The starting design was an antibody Fv modelled against an S1 RNA-binding domain-containing protein. All structures and binding outcomes here were computed predictions, and none was measured in an experiment.

Target sequence: MSIAKGQIVEGVVTGITNFGAFIELPGGITGLVHISEVADTYVKDVNDFLKDRDKVKVKVINIDDKGKIGLSIRQAKVKPKKPDISFEDKLSKFIKDSEEKLAFLKKNTEQKRRRNSRS

Starting design: VH: EVQLVESGGGLVQPGGSLRLSCAASGFTFTDSEMHWVRQAPGKGLEWVASINPYNGRTSYADSVKGRFTISADTSKNTAYLQMNSLRAEDTAVYYCARGSFDTSNKYFVDQAIDYWGQGTLVTVSS VL: DIQMTQSPSSLSASVGDRVTITCRASQSIGYDLAWYQQKPGKAPKLLIYSADTLQSGVPSRFSGSRSGTDFTLTISSLQPEDFATYYCQQDNISSPPLTFGQGTKVEIK

Co-folded model of the target and the binder:
Amino acid sequence: MSIAKGQIVEGVVTGITNFGAFIELPGGITGLVHISEVADTYVKDVNDFLKDRDKVKVKVINIDDKGKIGLSIRQAKVKPKKPDISFEDKLSKFIKDSEEKLAFLKKNTEQKRRRNSRS
Amino acid sequence: EVQLVESGGGLVQPGGSLRLSCAASGFTFTDSEMHWVRQAPGKGLEWVASINPYNGRTSYADSVKGRFTISADTSKNTAYLQMNSLRAEDTAVYYCARGSFDTSNKYFVDQAIDYWGQGTLVTVSS
Amino acid sequence: DIQMTQSPSSLSASVGDRVTITCRASQSIGYDLAWYQQKPGKAPKLLIYSADTLQSGVPSRFSGSRSGTDFTLTISSLQPEDFATYYCQQDNISSPPLTFGQGTKVEIK
Repeated sequence: MSIAKGQIVEGVVTGITNFGAFIELPGGITGLVHISEVADTYVKDVNDFLKDRDKVKVKVINIDDKGKIGLSIRQAKVKPKKPDISFEDKLSKFIKDSEEKLAFLKKNTEQKRRRNSRS
Repeated sequence: EVQLVESGGGLVQPGGSLRLSCAASGFTFTDSEMHWVRQAPGKGLEWVASINPYNGRTSYADSVKGRFTISADTSKNTAYLQMNSLRAEDTAVYYCARGSFDTSNKYFVDQAIDYWGQGTLVTVSS
Repeated sequence: DIQMTQSPSSLSASVGDRVTITCRASQSIGYDLAWYQQKPGKAPKLLIYSADTLQSGVPSRFSGSRSGTDFTLTISSLQPEDFATYYCQQDNISSPPLTFGQGTKVEIK
């Protein structure tokens, strides 16, 4: 079984370092997920995203002349179905803004009725 | 100038315990992996245990699993090998060694066990 | 577990000879192979890593090569200071055990 650039496979985390994670692939071949390829967000510490023996989907993004394998967890993911700003997000913002306005009005009313003075 | 200095070897009876230390200097301890490798008198090299000080991950040879514990103290740049339930066949010179990485290429890494201490002798004898 | 089989177990050669030591892995290990030199009473010294990459400070008469699961250490012109025992090792930290070959003792006549 050969490993080819662009292929997505499941592997197992076998080592974590400050520069990335080692992943064992089917057939006993080890590749590297560089820290920049762990997630879509900035990753400061690989330990925050991966643990030893985690099963992860990885994409083969590079193969060198010695057969060393460059991998990506980030590129193996299906793009999220969530839209940029969804109707739900817009509605949630609208509801939140309305609740804040209502809370502000209620706070002013409660301050007048309640005299909370203790020193 | 990388230095690795083992200590804690000695004479011990079967069933006894020893703790070996490997004091490291001259490099960033958490960028490396640390290894213990032993050599019985007149015999070849045998890998014993490894630790990654960055995340504390360990691995052990089957011959020592359950009896030996590798650990690291990053505040002291020191790796340890706690050896319990010692047997005569554990008699050896114990070396600590540094595993280093060349990370200049984003996609690939080269690795090497490039520095070794001078070893400490453990003798397990009645 | 990966077995590393070195041959020969020992050899004798003259100064200036080309010396070849072989190491066979029981399964594919890619280029994750190192060669060490050990002199009596001394710690091992890294010669070659990644199967064919010469460690800094090691004389250029030493070289390594790979063909499948067969690995070779070559000393192109044996020197008196090359009397030592040589070991190969599978050194992939992510795939323990990090198995050594049994060693090859090189004696200079």

Numbering runs sequentially along each chain, and binder residues are marked heavy or light. Heavy CDR-H3 formed the centre of the interface. Heavy F101, T103 and V109 covered a hydrophobic patch made of target F19, F22 and L32. Heavy K106 lay against target H34, heavy Y107 against target I61 and N62, and heavy F108 across target N62, I63, D64, K68 and I69. Heavy D110 formed a salt bridge with target K68.

Around this centre, heavy D31, N52 and Y54 hydrogen-bonded to target N18, the I16 backbone and D45, respectively. Heavy R57 paired with target D52, while light Y31, S50 and D52 gathered around target K66. This design was the first template, the running best on which each step was made.

Step 1 combined heavy F101->P and heavy Y107->G. The phenylalanine had rested on target F19 and F22, and the tyrosine on target I61 and N62. Our model estimated that the pair greatly diminished binding, so the template stayed. The variant could not be placed reliably on the target. Losing both rings and changing the loop's backbone flexibility were plausible causes, but the mutations were not tested separately.

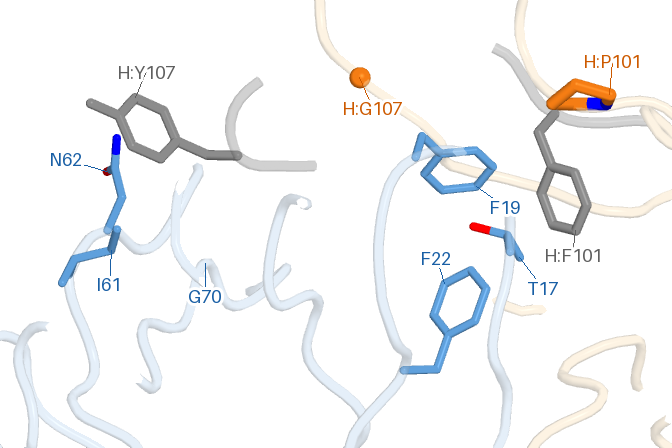
Heavy F101->P and Y107->G laid onto the template's pose near target F19, F22, I61 and N62, with old side chains gray, new ones orange and target residues blue. The close-ups each come from a single predicted structure, whose polar contacts are dashed; the discussion ignores those that don't recur across predictions.

Step 2 evaluated heavy F108->R, replacing the ring that lay across the target strands around N62 and I69. This binder was predicted to bind far more weakly than the template and was dropped. No dependable pose emerged. As the only mutation, it suggested that a flexible, charged side chain could not stand in for the flat, nonpolar ring, even with acidic target D64 nearby.

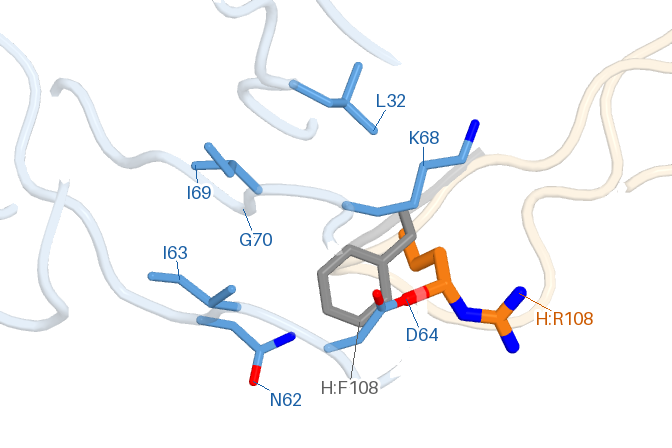
Heavy F108->R with target N62, I63, D64, K68 and I69.

Step 3 made light D32->Y and light S95->H, at positions with no consistent target contact. With these mutations, the modelled binder appeared to bind more tightly, and it became the template. Light H95 hydrogen-bonded to target E24 and lay against E24 and G28, while light Y32 only grazed target T30. Light S94 gained a hydrogen bond to target T14, light Y31 moved from target K66 to K68, and heavy V109 lost its backbone bond to target K68. The larger side chains probably extended the light chain's reach, though neither could be credited alone.

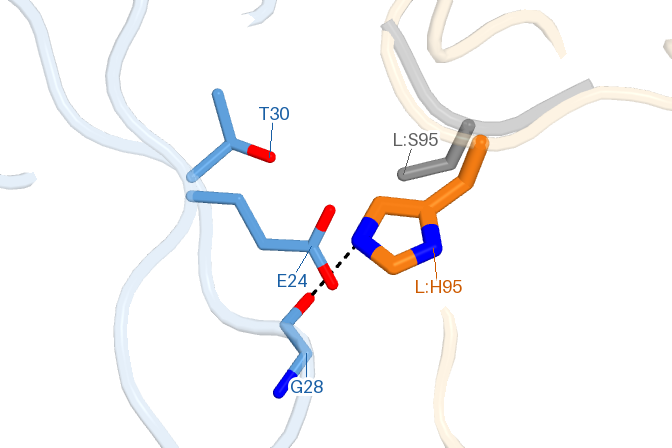
Light S95->H with target E24, G28 and T30, the old binder laid onto the new pose.

Step 4 was heavy K106->Y, where the lysine had touched only target H34. Our model estimated that this mutation boosted binding, and it was carried forward. The tyrosine kept the contact with target H34, spread onto helical S36 and E37, and hydrogen-bonded to E37. Its ring likely offered a broader packing surface while holding a hydroxyl within reach of the carboxylate.

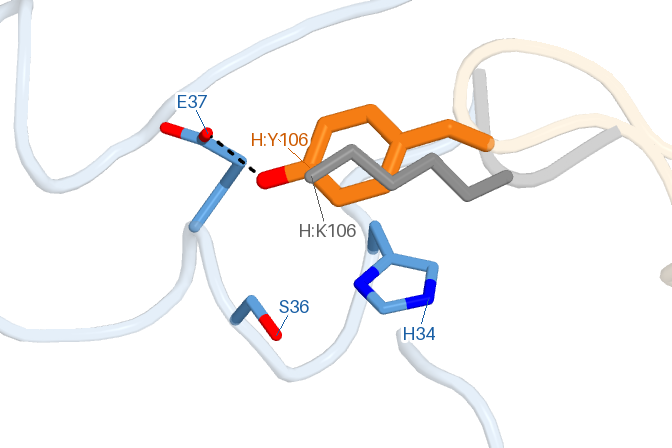
Heavy K106->Y with target H34, S36 and E37.

Step 5 evaluated light T53->A, S94->L and H95->R. In the template, light T53 hydrogen-bonded to target K66, light S94 did so to target T14, and light H95 brushed target E24. Predicted binding was much weaker, and the variant was set aside. The pose shifted, light A53 and R95 had no lasting contacts, and light L94 settled on target F22. The new hydrophobic contact apparently could not make up for the hydrogen bonds lost with the hydroxyls.

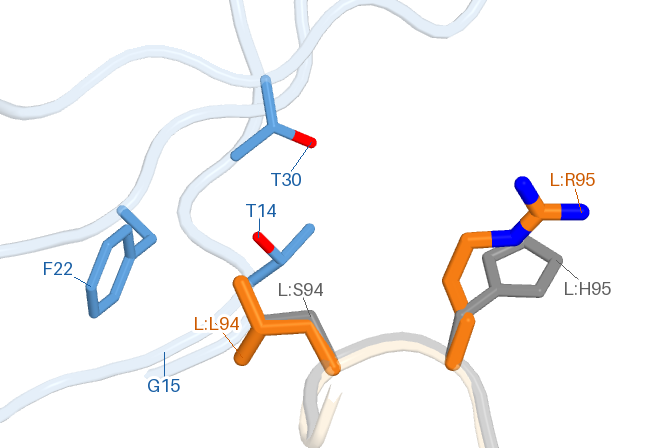
Light S94->L and H95->R with target T14, G15, F22 and T30, the old binder laid onto the new pose.

Step 6 paired heavy Y106->P with light S94->A. The tyrosine had covered target H34, S36 and E37, and the serine had bonded to target T14. With this pair, the binder appeared in the model to bind far less tightly, leaving the template unchanged. Heavy P106 merely skimmed target H34, light A94 hardly reached target T14 and T30, and heavy V109 came off target F22. Both mutations removed hydrogen bonds, and proline may also have distorted the loop.

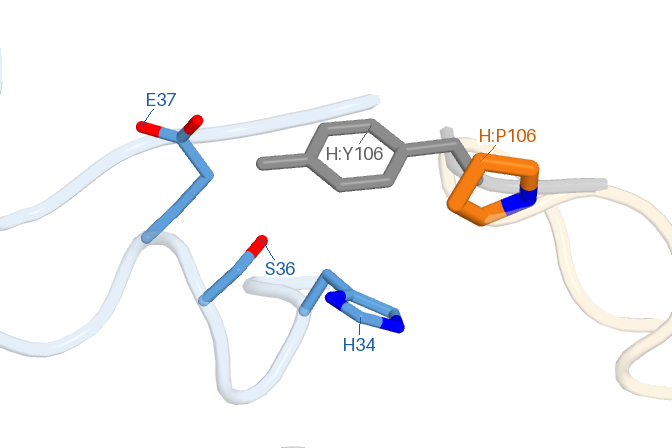
Heavy Y106->P with target H34, S36 and E37.

Step 7 was light T53->Y, replacing the threonine that hydrogen-bonded to target K66. Our model estimated that it diminished binding, so threonine was kept. The tyrosine lay against target K66 and hydrogen-bonded to K68 instead, while heavy Y106 traded packing on target S36 for a hydrogen bond. These contacts did not clearly explain the decline, although a small hydroxyl side chain may suit target K66 better.

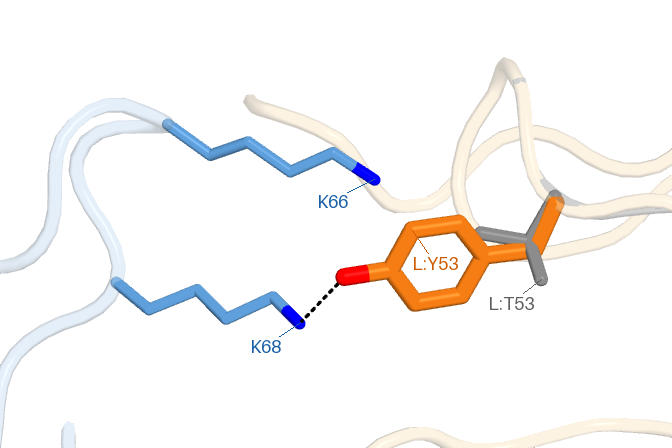
Light T53->Y with target K66 and K68, the old binder laid onto the new pose.

Step 8 evaluated heavy F101->W and heavy F108->Y. The first ring had touched target T17, F19 and F22, and the second had spanned target N62 to D64 and K68 to G70. This binder was computed to bind more weakly than the template and was not kept. In a shifted pose, heavy W101 retained the same partners, but heavy Y108 held only target D64 and K68. The added hydroxyl may have fitted poorly against the strands, or the bulkier tryptophan may have displaced the loop.

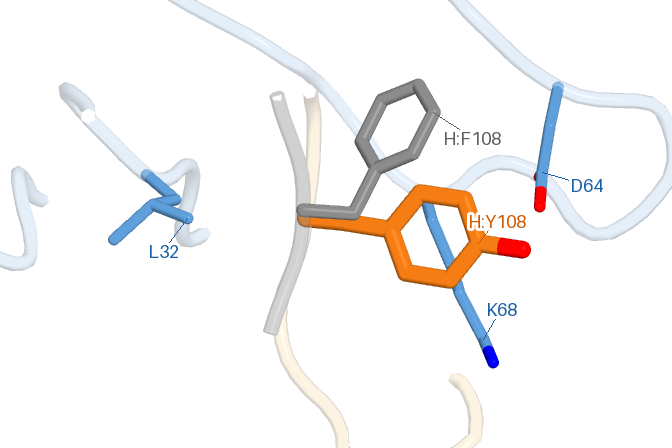
Heavy F108->Y with target L32, D64 and K68, the old binder laid onto the new pose.

Step 9 made heavy S32->D and light I93->L. The serine had no regular target partner, and the isoleucine only just reached target F22. With both mutations, the predicted binding was tighter, and this variant became the template. Light L93 packed against target F22 and T30, while heavy D32 still lacked a stable contact. The pose moved, giving light Y32 and N92 hydrogen bonds to the backbone of target T30 and G28, respectively, while light S94 lost its bond to target T14. Leucine's different branching probably suited the edge of the hydrophobic patch, but an indirect effect of the aspartate could not be excluded.

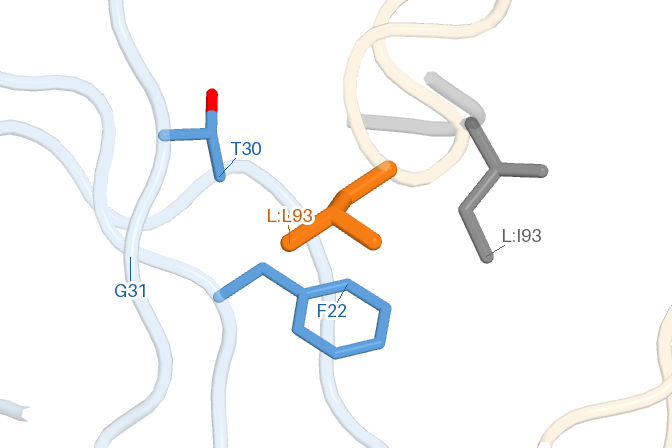
Light I93->L with target F22, T30 and G31, the old binder laid onto the new pose.

Step 10 combined heavy S100->W, light N92->T and light P96->T. Only the asparagine had steadily engaged the target, hydrogen-bonding to T30 and the G28 backbone. Our model estimated that the combination boosted binding, and all three mutations entered the template. Heavy W100 and light T96 made no persistent contact, but the pose shifted. The backbones of light T92 and L93 bonded to target T30 and T14, respectively. Light H95 left target E24 to lie against T14, D52 and R53, hydrogen-bonding to target D52, and heavy R57 lost its bond to the target T14 backbone. The gain plausibly came from reseating light CDR-L3 as a whole.

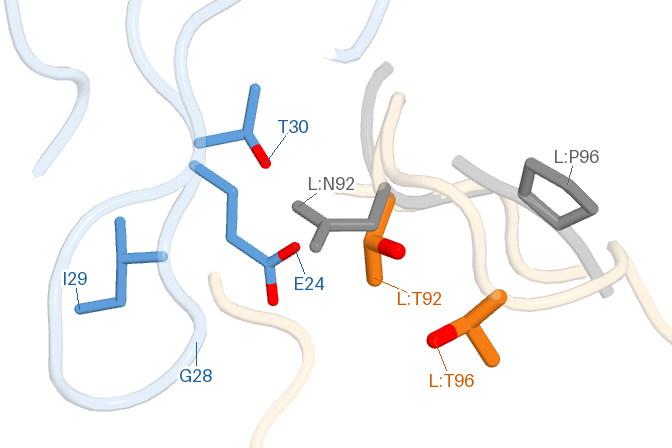
Light N92->T and P96->T with target E24, G28, I29 and T30.

Step 11 evaluated heavy F108->L and light Y32->L. The phenylalanine had covered the target strands around N62 and I69, and the tyrosine had bonded to the target T30 backbone. This binder was predicted to bind far more weakly than the template and was discarded. Heavy L108 no longer reached target I63 or G70, light L32 had no stable partner, and heavy Y106 lost target S36 and E37. Hydrophobicity alone seemed a poor substitute for the breadth of one ring and the hydrogen bonding of the other.

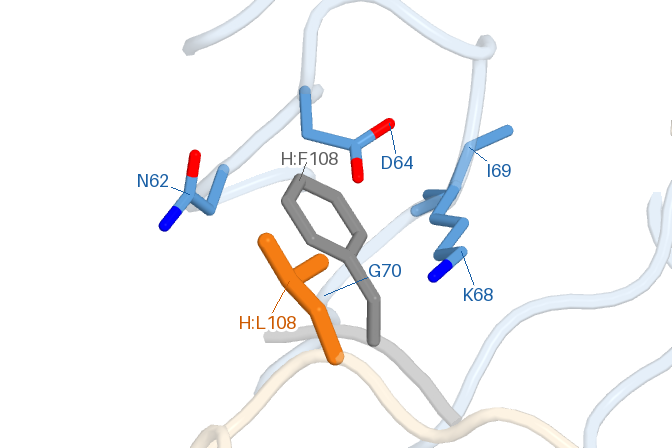
Heavy F108->L with target N62, D64, K68, I69 and G70, the old binder laid onto the new pose.

Step 12 restored two starting residues, through heavy Y106->K and light H95->S, and added light L98->Q. The tyrosine had touched target H34, S36 and E37, the histidine target T14, D52 and R53, and the leucine nothing consistently. With these mutations, the modelled binder appeared to bind much less tightly, and the template stood. Heavy K106 kept only target H34, light S95 grazed target T14, and light Q98 found no steady partner. Light Y32, T92 and L93 also lost their hydrogen bonds to the target. The result agreed with step 4 on tyrosine over lysine, and suggested that the light chain's contacts depended on one another.

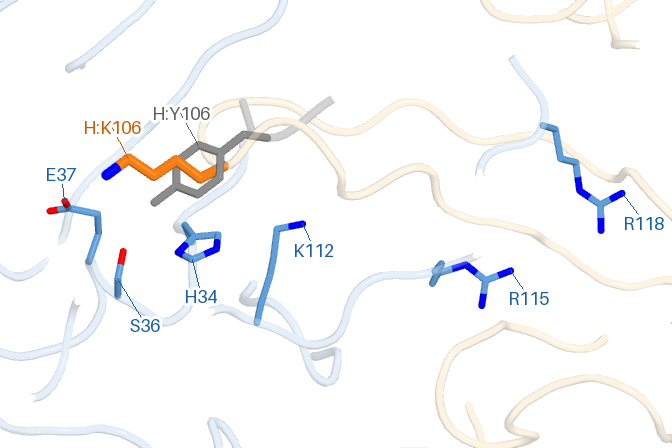
Heavy Y106->K with target H34, S36, E37, K112, R115 and R118.

Step 13 made heavy N55->Y, F101->I and N105->D. Heavy N55 had lightly touched target I16 and N47, heavy F101 had sat on target F19 and F22, and heavy N105 had no regular contact. Our model estimated that the set sharply diminished binding, and it was rejected. The pose was too uncertain to assign contacts. Losing the aromatic ring was a possible cause, as in step 1, but the added bulk or charge at the other positions could also have mattered.

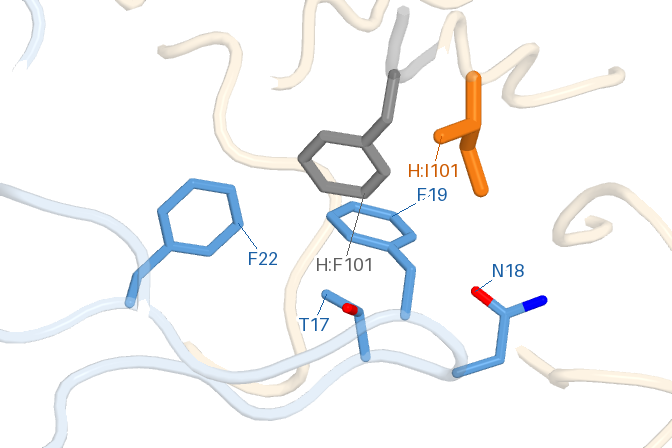
Heavy F101->I with target T17, N18, F19 and F22.

Step 14 evaluated heavy Y106->H and heavy Y107->H. The first tyrosine had contacted target H34, S36 and E37, and the second target I61 and N62. This binder was computed to bind far more weakly than the template and was not adopted. Heavy H106 touched only target H34, while heavy H107 hydrogen-bonded to target N62 but lost I61. The pose shifted, and light H95 came away from target T14 and D52. The smaller, more polar rings likely fell short of surfaces that the tyrosines had reached.

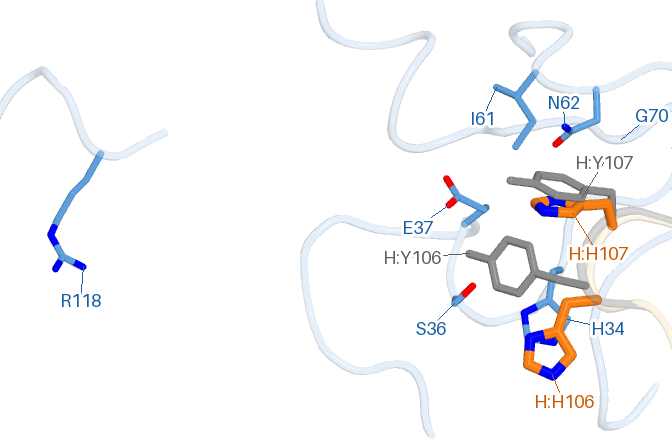
Heavy Y106->H and Y107->H with target H34, S36, E37, I61 and N62.

The best design overall was the template from step 10, predicted to bind far better than the start, with a confidently modelled interface. It carried heavy S32->D, S100->W and K106->Y, together with light D32->Y, N92->T, I93->L, S95->H and P96->T.

Final design: VH: EVQLVESGGGLVQPGGSLRLSCAASGFTFTDDEMHWVRQAPGKGLEWVASINPYNGRTSYADSVKGRFTISADTSKNTAYLQMNSLRAEDTAVYYCARGWFDTSNYYFVDQAIDYWGQGTLVTVSS VL: DIQMTQSPSSLSASVGDRVTITCRASQSIGYYLAWYQQKPGKAPKLLIYSADTLQSGVPSRFSGSRSGTDFTLTISSLQPEDFATYYCQQDTLSHTPLTFGQGTKVEIK

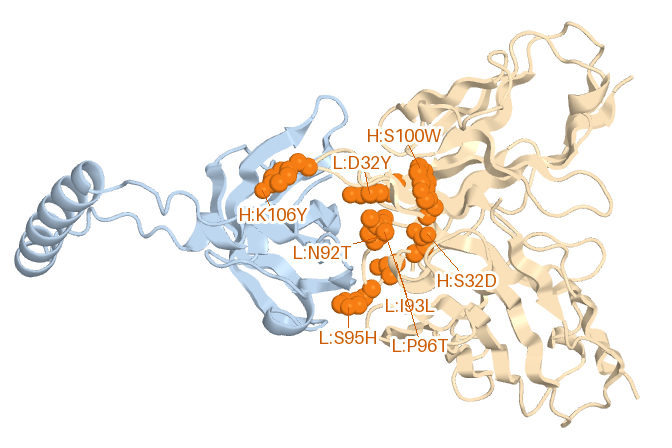
The whole final complex, with the target pale blue, the binder pale orange and side chains that differ from the start as orange spheres.

Against this target, the predictions favored an aromatic heavy CDR-H3. The clearest evidence, from single mutations, supported phenylalanine at heavy 108, across the target strands around N62 and I69, and tyrosine at heavy 106, reaching from target H34 to E37. Combined mutations also supported keeping heavy F101 on target F19 and F22, and heavy Y107 on target I61 and N62. On the light chain, the favored design placed L93 against target F22, used Y32 and H95 to hydrogen-bond to target T30 and D52, respectively, and kept the small T53. Salt bridges from heavy R57, heavy D110 and light D52 to target D52, K68 and K66, respectively, were present at both start and finish but never tested by mutation.

The predictions disfavored designs that exchanged the central rings for proline, glycine, histidine, aliphatic or charged residues, as well as those that stripped hydrogen-bonding groups from the light chain's contacts. Even enlarging heavy F101 and F108 together lowered predicted binding. The modelled gains came from leaving that core intact and extending packing and hydrogen bonds around its edges.